The target is protein adenylyltransferase.

Target sequence: MRLQNQHDVDIYIKKLQEILPELKKKYPIKYMGVFGSYVRGEQSPSSDLDILVEFNGSITLLGYARLENELSDELGVKVDLVSKTALKPRIGRRVLSEVVEI

Starting minibinder sequence: SEEEREVARIFRILERVDEEWVKKALKALKEEAKQMSIEEVELMLSILRYYAEKFKKENDEELLNFAERLIKVFEEVLEEKRKEEAQ

The predicted pose of the binder on its target:
């Protein structure tokens, strides 16, 4: 069970690695990583895939929403896209300790 | 609709960001909305007003505040577009 959960996140990481170059052409992405229940092997079938993003340019609300929806569509899972600069300090430290960079 | 998905995501984003980020994002949104057609702005308004009524019934003051601020952006853009059309 635990090894199966690790394979689940590895599939998403591989897909993200494949699509990230095209995403960087469309969005000002500096950094992208996976964190949360999928990284810890604690996900359920209903769990969102938590993705950390940092931008190196301006992004609009519509752009942010479009990126999150595009990630969900590409991966076939509900994505919760979290901006690094919007993280509260306590939560941000936990996220950064476990994040797996794409 | 794609617009409905985008609006739902916007509220999730606004709940996770600080007020300074929100202020900058709303200024940028206004400039982006100026590039939309009148029909697109009207569609966004109809969706936002649905959410505002929903949040009002739920007594969700934070989300209602976000909805009202978003509505103001699109209403201001719509007003300017209609003045231009009338001239």

All structures and binding effects described here are computed predictions, not measurements.

## Design 1: positions 13 and 70

The starting binder, the first incumbent, receives two substitutions: isoleucine 13 to leucine and leucine 70 to tryptophan. Ile13, in helix 1, rests against target Leu61 and Tyr64, while Leu70, in helix 4, only grazes that leucine. Predicted affinity is much lower. No reliable binding pose emerges, and the effects of the two substitutions cannot be separated.

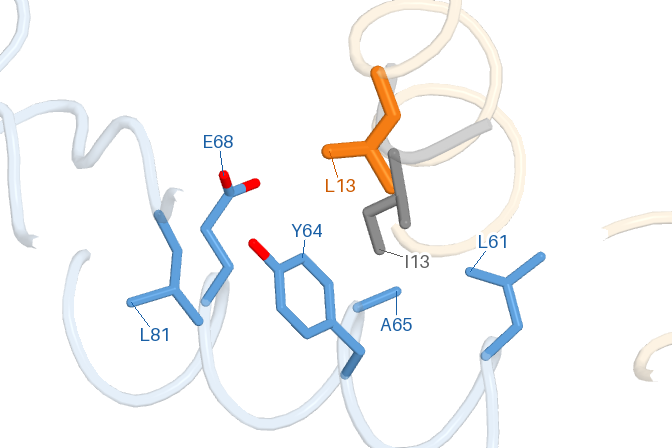
Binder isoleucine 13 to leucine near target Leu61 and Tyr64, with the old side chain gray, the new one orange and target residues blue. Here and below, any dashes link polar atoms that lie close in one sampled model; the discussion ignores those that don't recur across predictions.

## Design 2: position 70

Binder leucine 70 to serine alters a residue in marginal contact with target Leu61. The result is a large predicted loss, and the binder cannot be placed with confidence. So slight a contact does not explain this; Leu70 may instead support the binder's hydrophobic core.

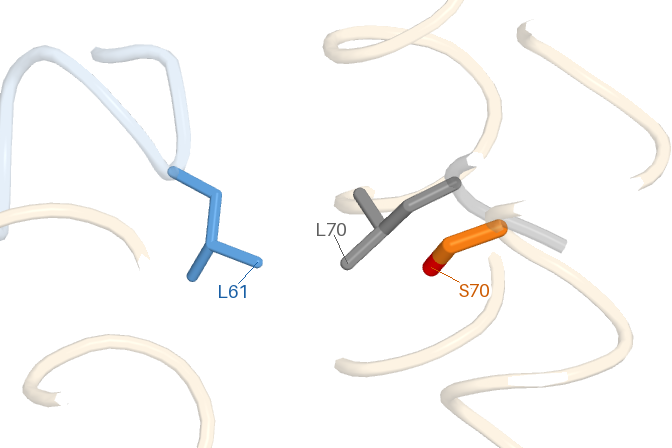
Binder leucine 70 to serine, with target Leu61.

## Design 3: positions 14 and 16

Binder helix 1 takes leucine 14 to asparagine and arginine 16 to methionine. Leu14 lies against target Leu61, and Arg16 forms a salt bridge with target Asp80 and a hydrogen bond to the target's Leu81 backbone. The modelled interaction gets weaker. Asn14 makes no lasting contact, although Met16 meets target Val82 and binder Arg9 gains packing against target Asn69. Losing either the nonpolar cover or the charge pair could be responsible.

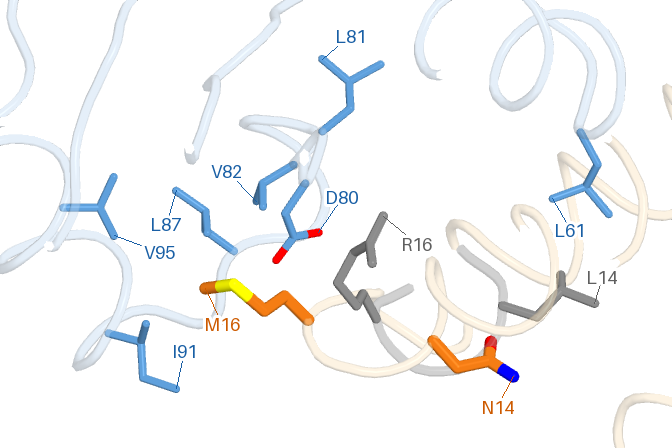
Binder arginine 16 to methionine and leucine 14 to asparagine, with target Leu61, Asp80, Leu81 and Val82.

## Design 4: position 6

Glutamate 6 to leucine replaces a residue of binder helix 1 that lies along target Arg66 and pairs with its charge. Predicted affinity is essentially unchanged, and the incumbent stays. Leu6 contacts target Ala65 and Arg66, and the backbone of binder Glu15 gains a hydrogen bond to target Lys88. These additions may offset the missing salt bridge.

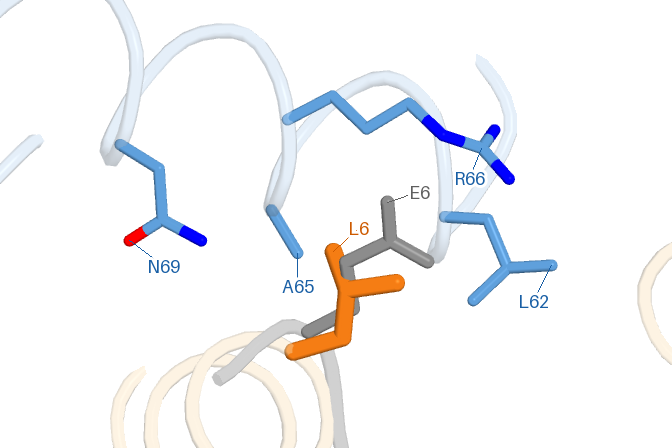
Binder glutamate 6 to leucine, beside target Ala65 and Arg66.

## Design 5: position 6

Binder glutamate 6 to tyrosine gives the salt-bridge partner of target Arg66 an aromatic side chain. This is expected to reduce affinity. Tyr6 still leans on Arg66, but the salt bridge is gone, as is that from binder Glu32 to the same arginine. Ring packing apparently cannot make up for the lost charge pairing.

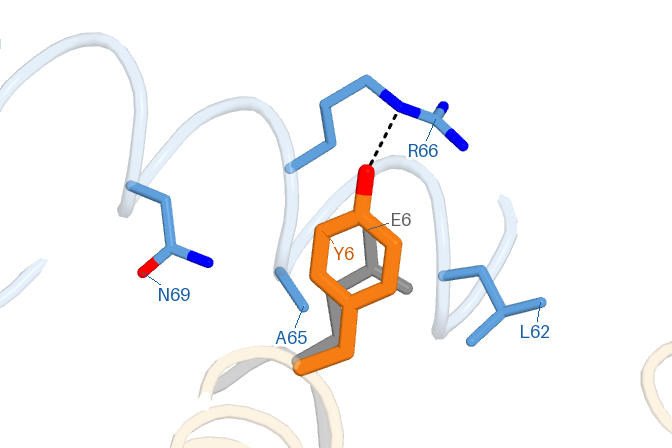
Binder glutamate 6 to tyrosine, among target Leu62, Ala65, Arg66 and Asn69.

## Design 6: positions 6 and 13

Binder glutamate 6 to lysine is combined with isoleucine 13 to leucine. Glu6 pairs with target Arg66, and Ile13 covers target Leu61 and Tyr64. Predicted affinity is lower, and the bound arrangement is uncertain. Lysine may repel Arg66 and leucine may fit the nonpolar patch less well, but neither effect is isolated.

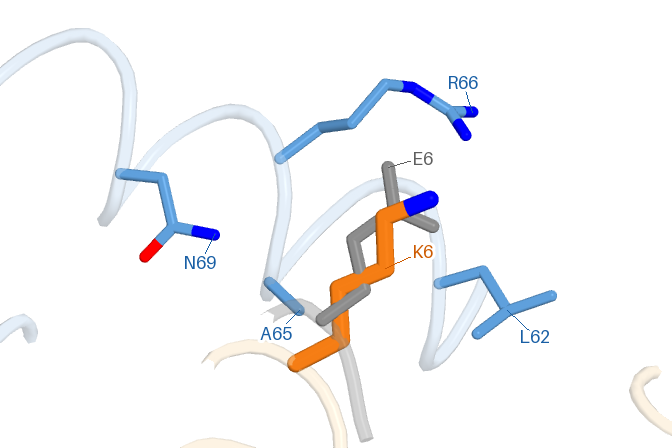
Binder glutamate 6 to lysine, near target Ala65, Arg66 and Asn69.

## Design 7: position 9

The substitution is arginine 9 to asparagine, in binder helix 1. On the target, Arg9 lies over Ala65 and Glu68, forms a salt bridge with Glu68, and hydrogen-bonds to Asn69, Ser72 and the Val79 backbone. The modelled interaction is about as strong as before, so the incumbent is retained. Asn9 touches target Ala65 and hydrogen-bonds to its backbone and to Glu68 and Asn69. Binder Arg12 takes over the Glu68 salt bridge, which probably helps compensate.

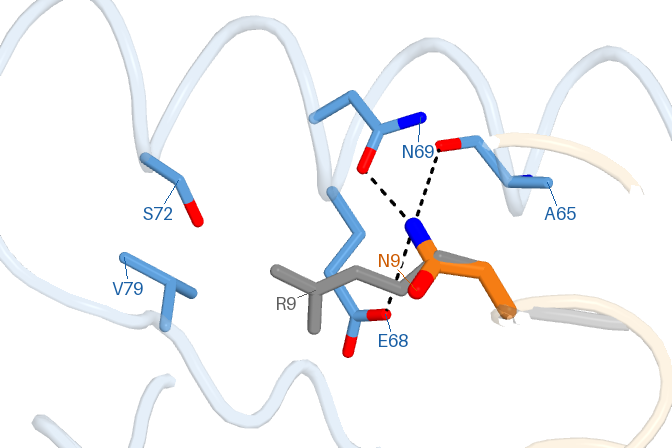
Binder arginine 9 to asparagine, with target Ala65, Glu68, Asn69, Ser72 and Val79.

## Design 8: position 13

Binder isoleucine 13 to methionine changes the side chain seated on target Leu61 and Tyr64. A predicted loss follows, with no dependable pose to inspect. Both designs carrying leucine here also lose ground, though alongside other substitutions, so the patch may prefer the compact, β-branched shape of isoleucine.

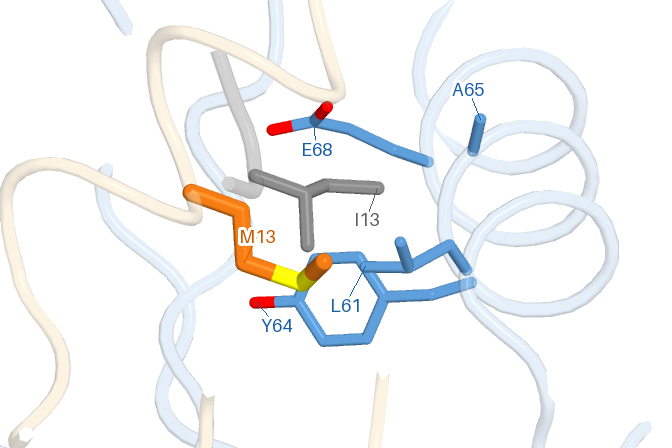
Binder isoleucine 13 to methionine, beside target Leu61 and Tyr64.

## Design 9: position 9

Binder arginine 9 to isoleucine replaces the residue that covers target Ala65 and makes polar contacts with target Glu68, Asn69, Ser72 and Val79. Predicted affinity is higher, and this design becomes the incumbent, carrying Ile9 forward.

Ile9 keeps only the packing against Ala65 and Glu68. Binder Arg12 trades its salt bridge with target Asp48 for one with Glu68, binder Arg5 gains a hydrogen bond to Asn69, and binder Glu6 settles against Ala65. A compact hydrophobic residue plausibly suits the alanine methyl group and the glutamate's aliphatic stem, while leaving the charge to a neighbour.

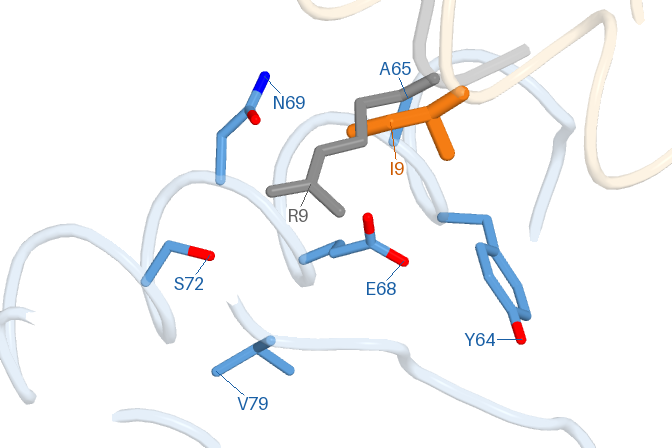
Binder arginine 9 to isoleucine, among target Tyr64, Ala65, Glu68 and Asn69.

## Design 10: position 25

Alanine 25 to serine adds a hydroxyl where binder helix 2 meets target Leu61. There is no appreciable predicted change, and the substitution is not kept. Ser25 preserves the contact, presumably because it is nearly as small as alanine.

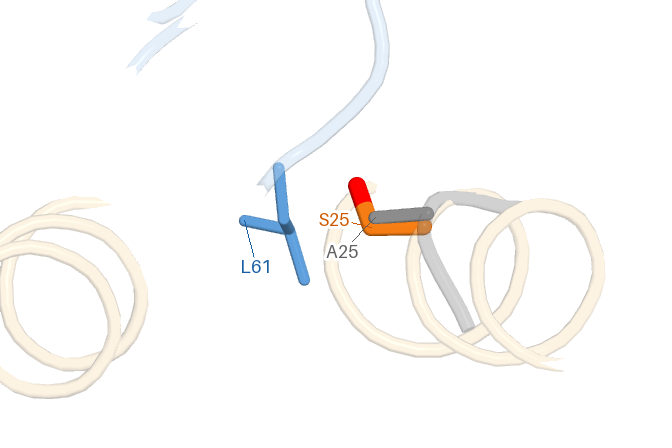
Binder alanine 25 to serine, next to target Leu61.

## Design 11: position 14

Binder leucine 14 to tyrosine enlarges another side chain touching target Leu61. The modelled interaction gets weaker. Tyr14 has no persistent target contact, and binder Arg12 loses the hydrogen bond it makes to the target's Leu81 backbone in the incumbent. The ring may not fit the space that leucine fills.

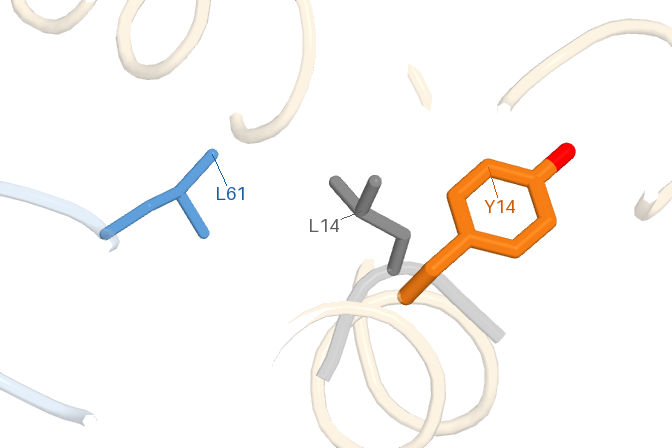
Binder leucine 14 to tyrosine, with target Leu61.

## Design 12: positions 5 and 12

Binder helix 1 receives arginine 5 to serine and arginine 12 to phenylalanine. Arg5 lies against and hydrogen-bonds to target Asn69 and pairs with target Asp73. Arg12 bridges target Glu68 and Asp80 and bonds to the Leu81 backbone. The predicted loss is large, and no trustworthy pose remains. Removing positive charge opposite these acidic residues is a likely cause, though each substitution's share is unknown.

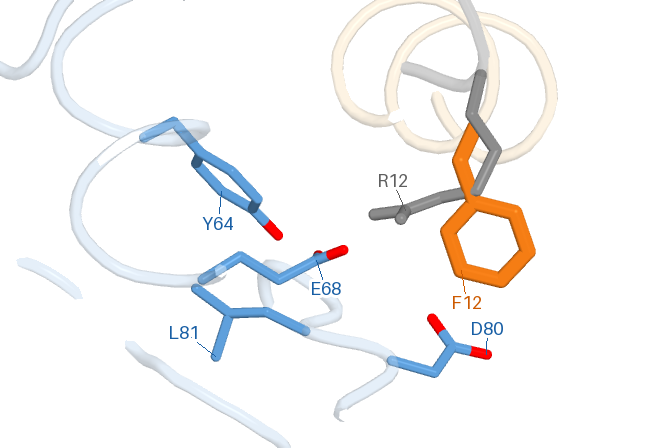
Binder arginine 12 to phenylalanine, with target Tyr64, Glu68, Asp80 and Leu81.

## Design 13: positions 14 and 17

Binder leucine 14 to asparagine accompanies valine 17 to isoleucine. Leu14 contacts target Leu61, while Val17, in the loop after helix 1, brushes target Ala86. Together they are expected to reduce affinity greatly. The binder shifts, both new residues merely skim target Lys88, and binder Arg12 and Ile13 lose their contacts with target Leu81 and Leu61, respectively. As with the other variants at position 14, the result suggests that leucine helps seat the helix, although Ile17 may contribute.

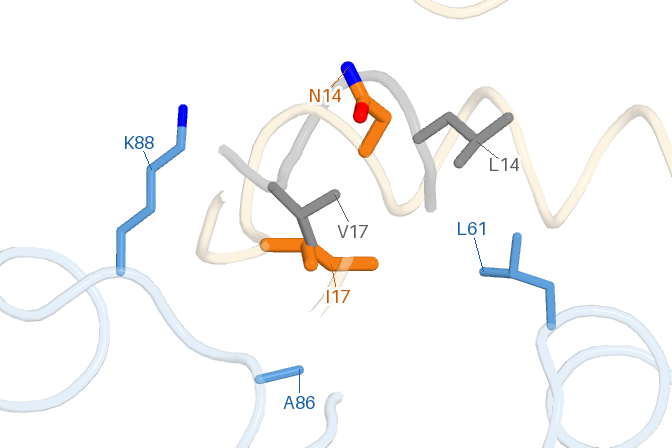
Binder leucine 14 to asparagine and valine 17 to isoleucine, with target Leu61, Ala86 and Lys88.

## Design 14: position 16

Binder arginine 16 to asparagine shortens a salt-bridge partner of target Asp80. Predicted affinity is lower. Asn16 finds no stable partner on the target, probably because it lacks both the reach and the charge of arginine.

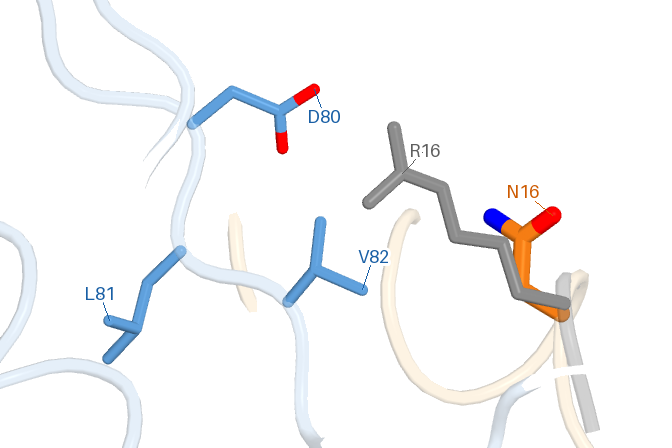
Binder arginine 16 to asparagine, near target Asp80, Leu81 and Val82.

## Design 15: positions 2 and 12

This design pairs glutamate 2 to isoleucine with arginine 12 to tyrosine in binder helix 1. Glu2 sits near the like-charged target Asp73, and Arg12 engages target Glu68, Asp80 and Leu81. The modelled interaction gets much weaker.

Ile2 makes no consistent contact, while Tyr12 touches and hydrogen-bonds to Asp80. Binder Ile10 gains contact with target Leu62, and binder Glu6 parts from target Ala65. Losing the Arg12 salt bridges probably outweighs any relief of repulsion at position 2, but neither substitution is tested alone.

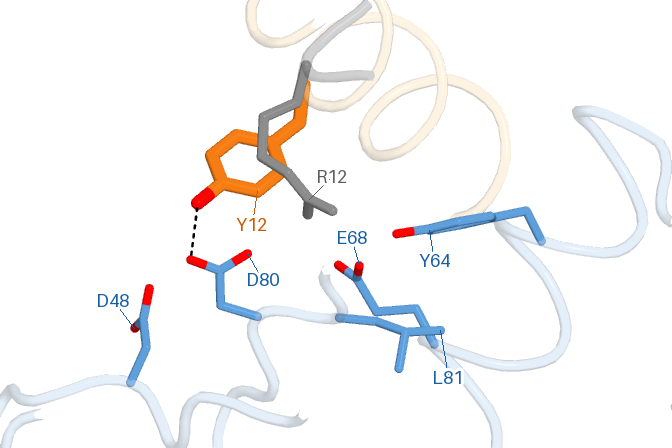
Binder arginine 12 to tyrosine, among target Asp48, Glu68, Asp80 and Leu81.

## Design 16: positions 25 and 32

Binder helix 2 takes alanine 25 to tryptophan and glutamate 32 to leucine. Ala25 abuts target Leu61; Glu32 rests on target Thr60 and Leu62 and hydrogen-bonds to the threonine. A large predicted loss results, with the binder's placement unresolved. Crowding by tryptophan, loss of the polar contact, or both could account for it.

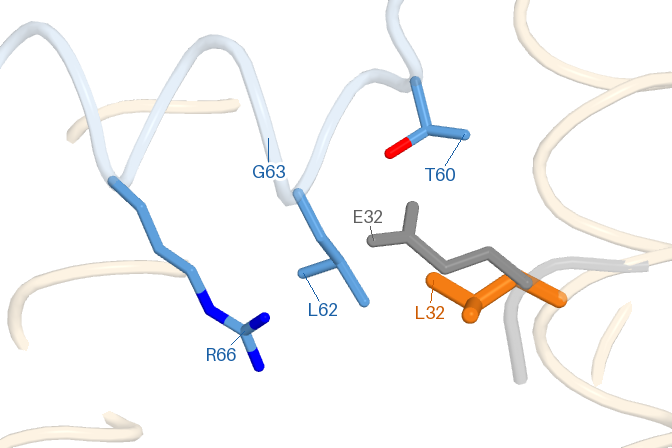
Binder glutamate 32 to leucine, with target Thr60, Leu62 and Arg66.

## Design 17: positions 6 and 28

Binder glutamate 6 to aspartate is joined by alanine 28 to aspartate. Glu6 contacts target Ala65 and pairs with Arg66, whereas Ala28, in helix 2, has no regular target partner. Predicted affinity stays about level, and the incumbent stands. Asp6 keeps the Ala65 contact and the salt bridge and adds a hydrogen bond to target Asn69, while Asp28 just reaches target Thr60. The shorter acid appears able to do much the same job at position 6.

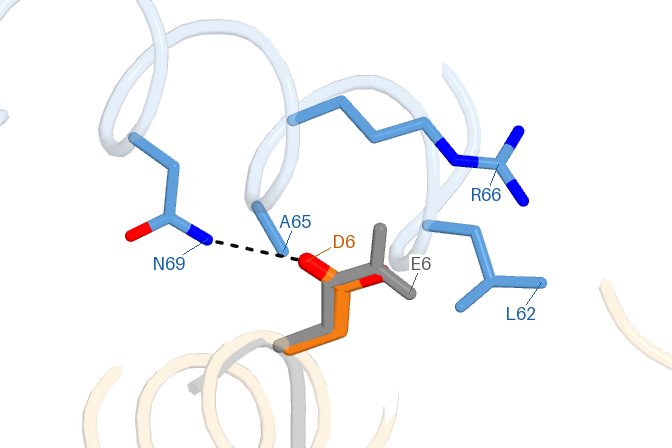
Binder glutamate 6 to aspartate, beside target Ala65, Arg66 and Asn69.

## Design 18: positions 17 and 28

The binder substitutions are valine 17 to alanine and alanine 28 to leucine. Val17 lightly touches target Ala86, and Ala28 has no sustained contact. The pair is expected to enhance affinity, and the design becomes the incumbent.

Ala17 grazes target Ala86 and Lys88, Leu28 skims target Ser58, Ile59 and Thr60, and binder Trp21 gains packing against Ala86. A smaller loop residue may let Trp21 approach while leucine extends the interface edge, but the gain cannot be assigned to either alone.

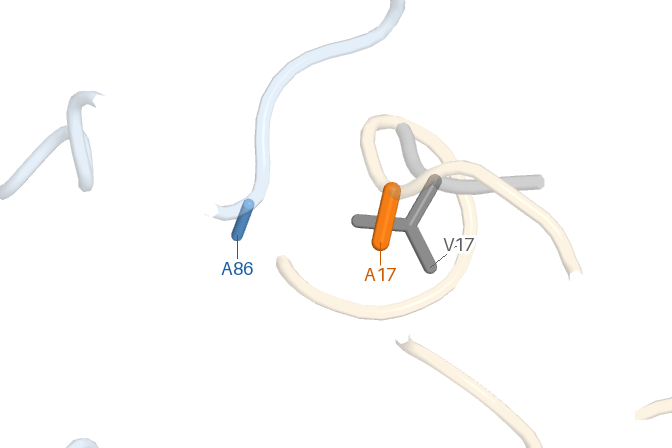
Binder valine 17 to alanine, next to target Ala86.

## What the predictions favor

Design 18 is the best overall, with a large predicted gain over the start. It carries arginine 9 to isoleucine, valine 17 to alanine and alanine 28 to leucine.

Final binder sequence: SEEEREVAIIFRILERADEEWVKKALKLLKEEAKQMSIEEVELMLSILRYYAEKFKKENDEELLNFAERLIKVFEEVLEEKRKEEAQ

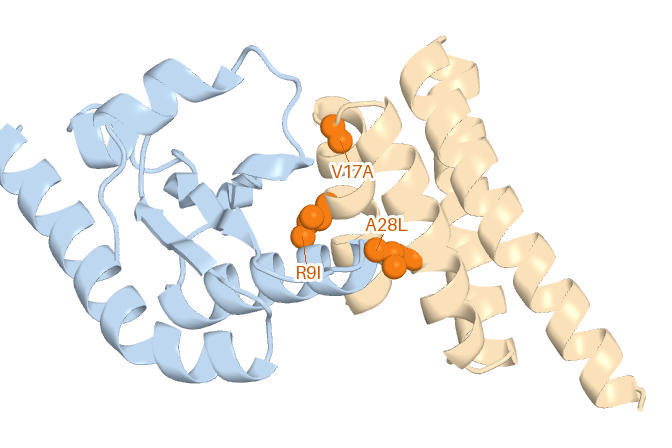
The final complex, with the target pale blue, the binder pale orange and side chains that differ from the start as orange spheres.

The predictions favor a closely fitted hydrophobic centre. Binder Ile10, Ile13, Leu14, Trp21 and Ala25 surround target Leu61, with Ile13 also on target Tyr64 and binder Leu29 on target Leu62. Among the residues tried, isoleucine does best at binder positions 9 and 13, leucine at 14, and a small side chain at 25. Alanine at 17 and leucine at 28 are favored as a pair.

Around this centre, the predictions favor complementary charges: binder Arg5 opposite target Asp73, Arg12 between target Glu68 and Asp80, and Arg16 beside Asp80. Binder Glu6 and Glu32 pair with target Arg66, although position 6 also tolerates aspartate or leucine.

The changes to avoid, on these predictions, are tyrosine at binder position 6 or 14, methionine at 13, asparagine at 16 and serine at 70, despite that position's slight target contact. Replacing Arg12, or introducing lysine at 6 or tryptophan at 25, also looks unfavorable, though that evidence comes only from paired substitutions.